User: How can a small protein grip a surface where oily side chains lie among polar groups that need new partners once water is displaced? My target is an AAA+ ATPase domain-containing protein from Bacillota, possibly just one domain, and the binder has 70 residues.

Target: MKVFLTGRIQCGKSTCIKQLIEECSLAVCGFQTLPFYEQGIRLGFYMHALWENPYNDVRFSIQHPTYNEVIPQVFDQFGVAVLQHARQFLIENQQQKPVLIVDEIGRLEQEETAYLKLLQDSIAKAQNVLGVLKKCEVQYIQAIAAREDVQVFDLDVMSYDEVYNKVLALLKSR

Starting binder: SRRYPLTPKEEAMQAVGALLAYSRKHPSMTKDDLKERLREIFPDDEEKYRYAVAFLDLIDFESLRRYYGR

Modelled complex:
Amino acid sequence: MKVFLTGRIQCGKSTCIKQLIEECSLAVCGFQTLPFYEQGIRLGFYMHALWENPYNDVRFSIQHPTYNEVIPQVFDQFGVAVLQHARQFLIENQQQKPVLIVDEIGRLEQEETAYLKLLQDSIAKAQNVLGVLKKCEVQYIQAIAAREDVQVFDLDVMSYDEVYNKVLALLKSR
Amino acid sequence: SRRYPLTPKEEAMQAVGALLAYSRKHPSMTKDDLKERLREIFPDDEEKYRYAVAFLDLIDFESLRRYYGR
Repeated sequence: MKVFLTGRIQCGKSTCIKQLIEECSLAVCGFQTLPFYEQGIRLGFYMHALWENPYNDVRFSIQHPTYNEVIPQVFDQFGVAVLQHARQFLIENQQQKPVLIVDEIGRLEQEETAYLKLLQDSIAKAQNVLGVLKKCEVQYIQAIAAREDVQVFDLDVMSYDEVYNKVLALLKSR
Repeated sequence: SRRYPLTPKEEAMQAVGALLAYSRKHPSMTKDDLKERLREIFPDDEEKYRYAVAFLDLIDFESLRRYYGR
């Protein structure tokens, strides 16, 4: 099963993944990218690995009034470490039908070549993937969405409950 | 100038990234060579050095080279 969610910011994509993990008690690896706030104002995003390690959580973007700052090398370093751990986790836990979580694949990482190669290889080789694709015209995002073994559910077109129930059924039948 | 300064961990990770990129052009460099370079980068900042070394130890450095080259 290889499923990606897409949609606008704040449409509930990461919430949906989190609820599915809990409801199905999924054995998971990979990461989620999450916003961080100060006094209710979004200040940027960080990578949260689904692997207990002393270097979690890692900021990779900081939002300024007129531009977004990207902290370079986060994906090529921390992202690579997370995906290398995920590869081993998937091998060691095959009986639990583990799921690789890749939430979110966006445009900020487009120059992080080692990460992108490992990411695409991980998606190709994993039996079960659940992730998020940013809506943008980036070649690797379009390539992942176009894979014959990938299904994409769009929260801008389908309701949250409709997407949740469809993915839940796919997870139960994996 | 930066409004939101990087943490010691983030500065350490950037230094490791630069060294990993450099090491791809110098395949004879070992992880121990990179650790010596990190000491030169952070000669008096033990916190940043410790983060950088620990992060370098977290990465499967030899597997990472495989994904950059063919």

Reply: It has to match both shape and chemistry. The structures and binding effects here are a model's presumably reasonable guesses, not measurements. Residues belong to the binder unless marked as the target's.

User: Is predicted binding gained or reduced with Y51R and F55N, in helix 3?

Reply: The starting binder has no reliable placement, so its contacts are unknown. Predicted binding is reduced, and the start remains the parent, the best design so far. This mutant doesn't settle either, so contacts can't explain the drop.

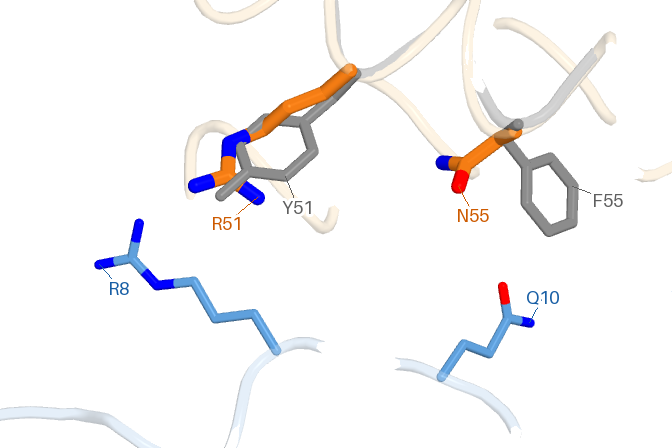
Y51R and F55N near target R8 and Q10, with the old binder overlaid on the new pose, old side chains gray, new ones orange and target residues blue. In every panel, a dashed line is a polar contact in that particular model; the text follows the consensus of the predictions, so the two can differ.

User: Imagine a mutant differing only by L64F, in helix 4. How would its affinity compare?

Reply: L64 has no assignable partners. Predicted affinity is higher, making this the parent. F64 rests against target Q77, V80 and A81, where its broad ring plausibly covers the helix better than leucine.

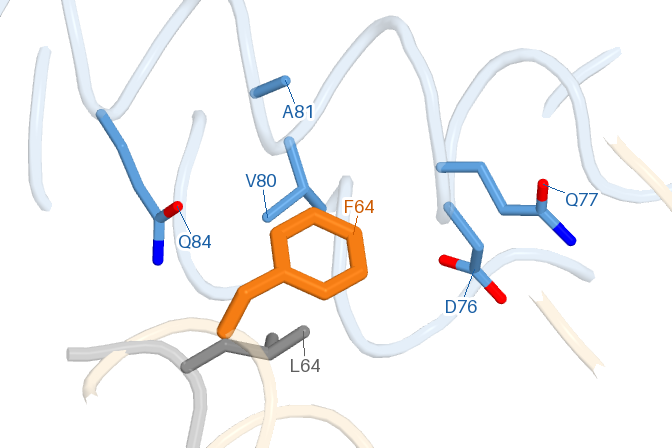
L64F beside target D76, Q77, V80, A81 and Q84, with the old binder overlaid on the new pose.

User: Loop residue Y4 touches target R59, I62 and H64, while F55 touches target Y55, Q77 and F78. With Y4T and F55N, does the binder hold on any differently?

Reply: Yes, it is predicted to lose much of its hold, so the parent stays. No dependable pose remains. Small polar groups probably can't replace the rings' packing, though neither swap can be blamed alone.

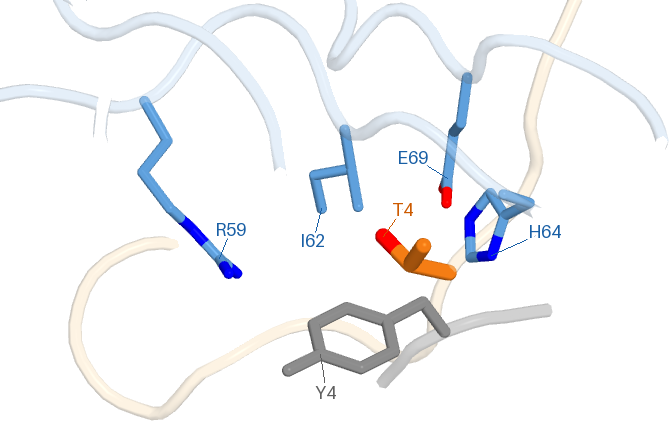
Y4T near target R59, I62, H64 and E69, with the mutant overlaid on the parent's pose.

User: In helix 1, M13 meets target Y55, V58, V74 and Q77, and Q14 grazes that same Q77. What's the predicted effect of M13W with Q14H, in brief?

Reply: Strongly negative, and both are dropped. The placement becomes uncertain. Rigid tryptophan may not fit where flexible methionine does, but histidine could also contribute.

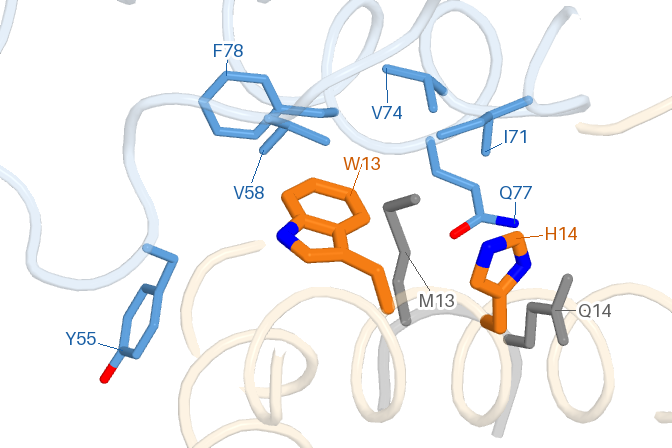
M13W and Q14H with target Y55, V58, I71, V74, Q77 and F78.

User: P43, in a loop, has no lasting target contact. Is binding gained or reduced with P43K?

Reply: Neither; predicted binding is about unchanged, and the parent stays. Lysine finds no partner either, which may be why.

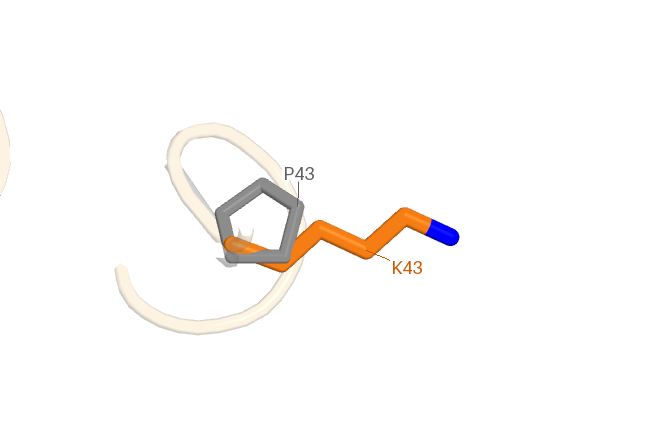
P43K, with no target residue near enough to draw.

User: Imagine the parent with L20I and R24K, at helix 1 positions that don't engage the target. How would affinity compare?

Reply: It is predicted to be higher, and both swaps carry forward. Neither new residue engages the target, so contacts leave the gain unexplained.

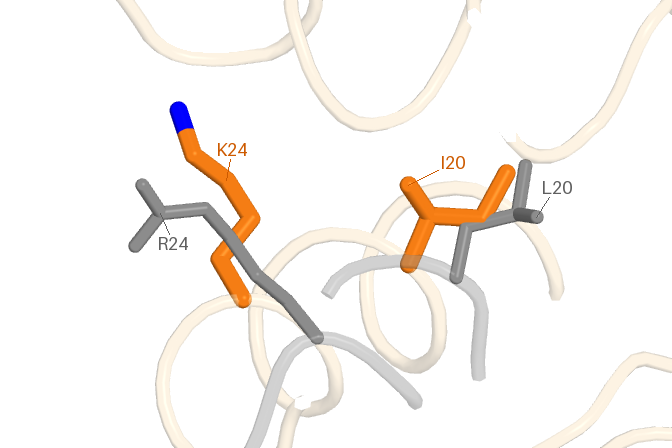
L20I and R24K, with no target residue in drawing range.

User: L58, in helix 3, lies against target W51 and N53, and F64 against target Q77 and V80. If we swap in L58Y and F64N, does the hold change?

Reply: Yes, the modelled hold is far weaker, so neither is kept. The mutant has no clear docking position. Asparagine may sacrifice nonpolar coverage, tyrosine may crowd its neighbours, or both.

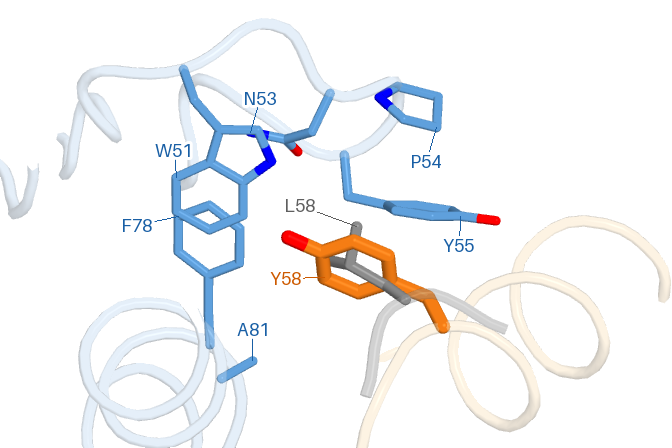
L58Y among target W51, N53, P54, Y55, F78 and A81.

User: Q14 brushes target P72 and Q77, while P43 has no regular partner. What's the predicted effect of Q14P with P43K?

Reply: Positive. Both join the parent. Neither makes steady contact, but R3 now packs against target P65, Y4 against target L43 and E10 against target R59, while F55 leaves target F78. Since P43K alone is neutral in an earlier parent, proline is the likelier cause, perhaps by adjusting helix 1 and the preceding loop.

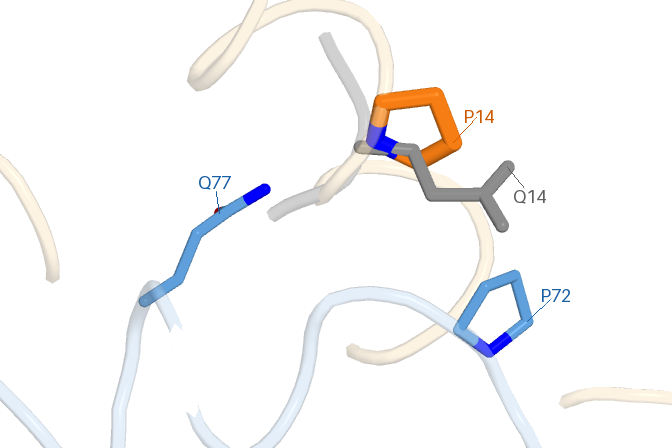
Q14P beside target P72 and Q77.

User: K48, in helix 3, lacks a consistent target partner. Is binding gained or reduced with K48R?

Reply: Neither, by prediction, so K48 stays. Arginine also lacks a partner and keeps the charge, presumably changing little.

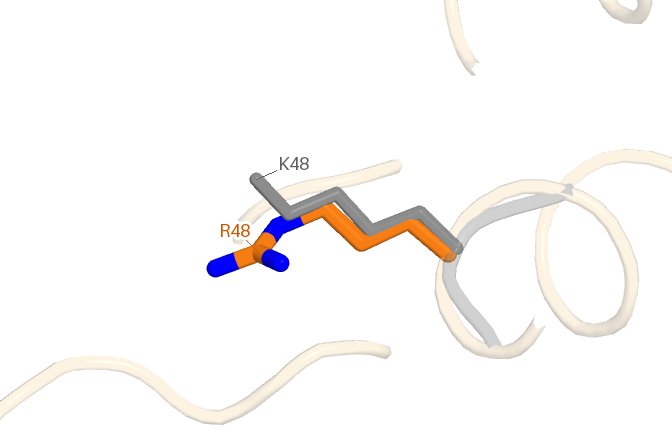
K48R, with no target residue close enough to show.

User: Imagine changing only A12, a helix 1 residue without stable target contact. How would A12G compare?

Reply: Expected affinity is far lower than the parent's, so the swap is set aside. The binder no longer docks convincingly. Glycine can loosen a helix, which this parent may tolerate poorly, but the contacts offer no explanation.

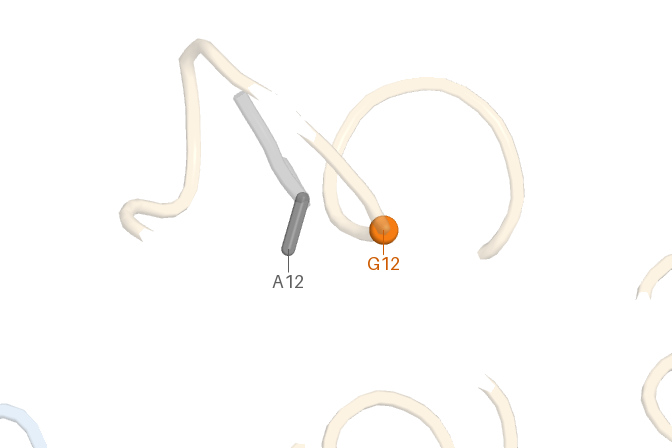
A12G, with no target residue near enough to draw.

User: K9, in helix 1, leans on target Y55, makes a backbone hydrogen bond with it, and bonds to the backbone of target N56. Does K9S hold on any differently?

Reply: Yes, its predicted grip is much weaker, and K9 stays. No trustworthy pose emerges. Serine is probably too short to reproduce lysine's packing and reach.

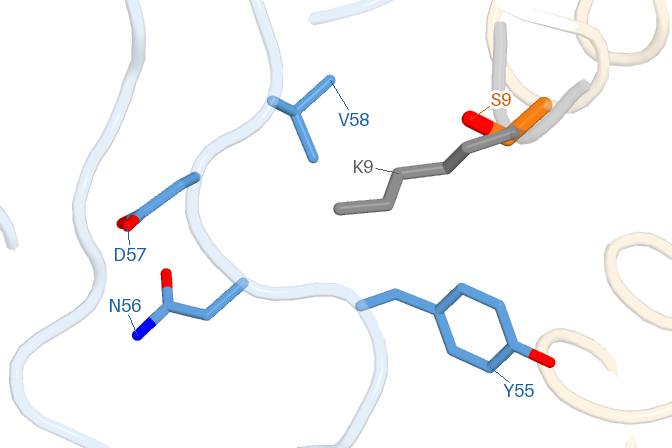
K9S with target Y55, N56, D57 and V58.

User: L34, in helix 2, makes no persistent target contact. What's the computed effect of L34I?

Reply: Positive. This mutant becomes the parent. I34 makes no such contact either, so better packing within the binder is only a guess.

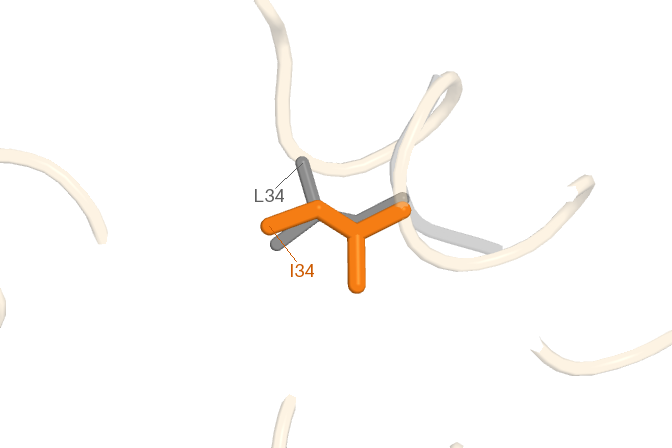
L34I, with no target residue in drawing range.

User: In the terminal loops, R2 forms a salt bridge with target E69, while Y68 hydrogen-bonds to target Q73 and Q77 and lies against target D76 and Q77. Is binding gained or reduced with R2L and Y68T?

Reply: Sharply reduced in the prediction, so both are discarded. L2 has no steady partner, and T68 touches only target V80. R3 leaves target P65, and M13 loses its backbone hydrogen bond to target Q77. Contacts gained by K9 and M13 with target Y55, and by F55 with target F78, apparently can't offset the lost polar links.

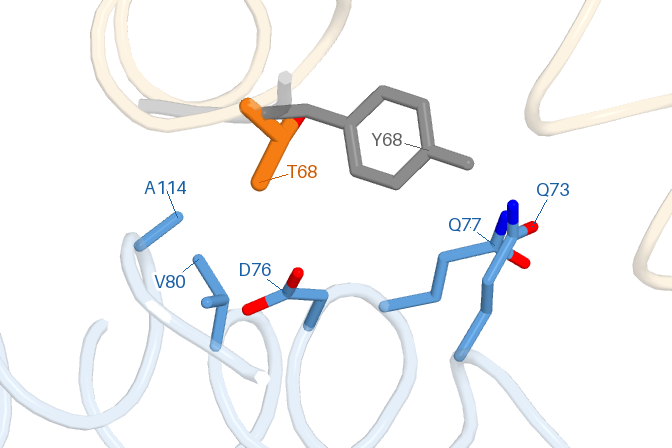
Y68T with target Q73, D76, Q77, V80 and A114.

User: Imagine R2Y alone, replacing the arginine that pairs with target E69. How would affinity compare?

Reply: Predicted affinity is comparable, and R2 stays. Y2 only skims target H64. L58 gains target Y55 as Y51 loses it, while R3 loses target P65 and K9 its bond to target N56. The salt bridge thus looks dispensable, which casts suspicion on Y68T in the previous mutant, although leucine and tyrosine needn't behave alike.

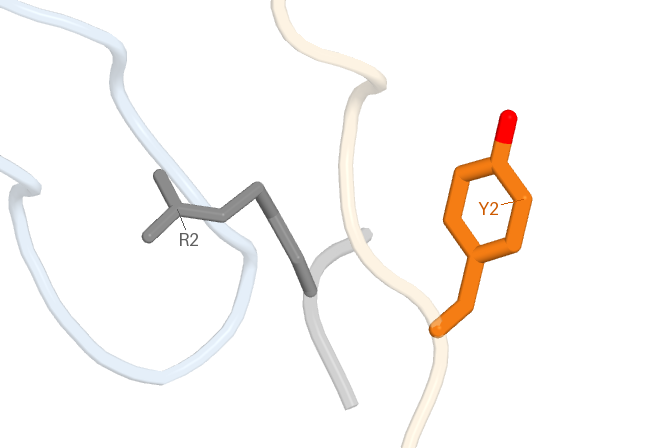
R2Y, with the old binder overlaid on the new pose and no target residue close enough to show.

User: A12 still has no stable target contact. If we swap A12G into the current parent, does it hold on any differently?

Reply: Yes, it is predicted to hold on better, and the swap is kept. G12 has no partner, and hydrogen bonds from K9 to target N56 and Y68 to target Q77 disappear, so contacts don't explain it. Only L34I separates this mutant from the earlier A12G one. The two positions may interact through the fold, or the prediction may simply be sensitive here.

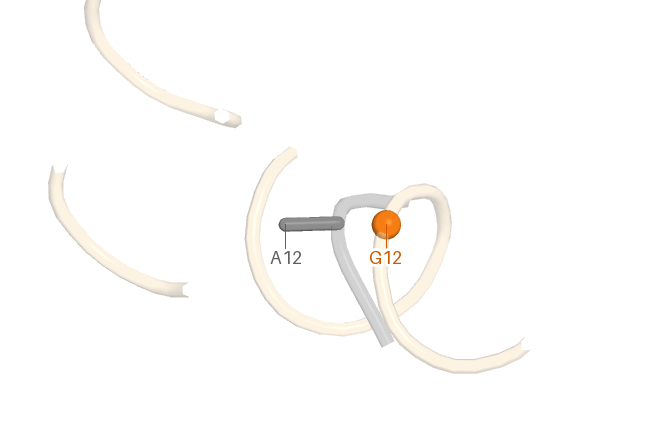
A12G, with no target residue close enough to show.

User: Which design is best overall?

Reply: The one carrying A12G, Q14P, L20I, R24K, L34I, P43K and L64F. Its predicted binding is far better than the start's, and its interface is modelled with confidence.

Final binder: SRRYPLTPKEEGMPAVGALIAYSKKHPSMTKDDIKERLREIFKDDEEKYRYAVAFLDLIDFESFRRYYGR

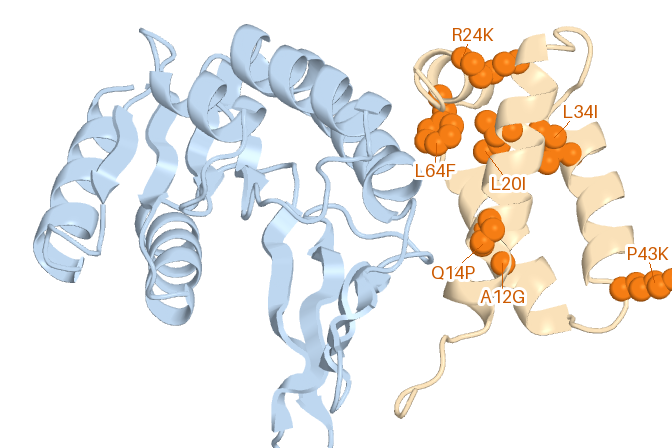
The whole final complex, with the target pale blue, the binder pale orange and side chains that differ from the start as orange spheres.

User: What does this target want from a binder?

Reply: The predictions favor nonpolar packing around target Q77, V80 and A81, with the clearest evidence for an aromatic ring at binder position 64. Flexible M13 and aromatic F55 also meet target Q77, L58 covers target W51 and F78, and Y68 adds a ring that hydrogen-bonds to target Q73.

Elsewhere they favor a long hydrogen-bond donor at position 9, reaching the backbone of target Y55 and D57, and an aromatic Y4 against target L43, I62 and H64. E10 pairs with target R59 but is untested, whereas R2's charge seems optional.

They argue against shortening K9 and, on the weaker evidence of paired swaps, against small polar residues at 4, 55, 64 and 68 or bulkier ones at 13 and 58. Swaps away from the interface can also improve predicted binding, but as A12G shows, their effect can reverse between parents.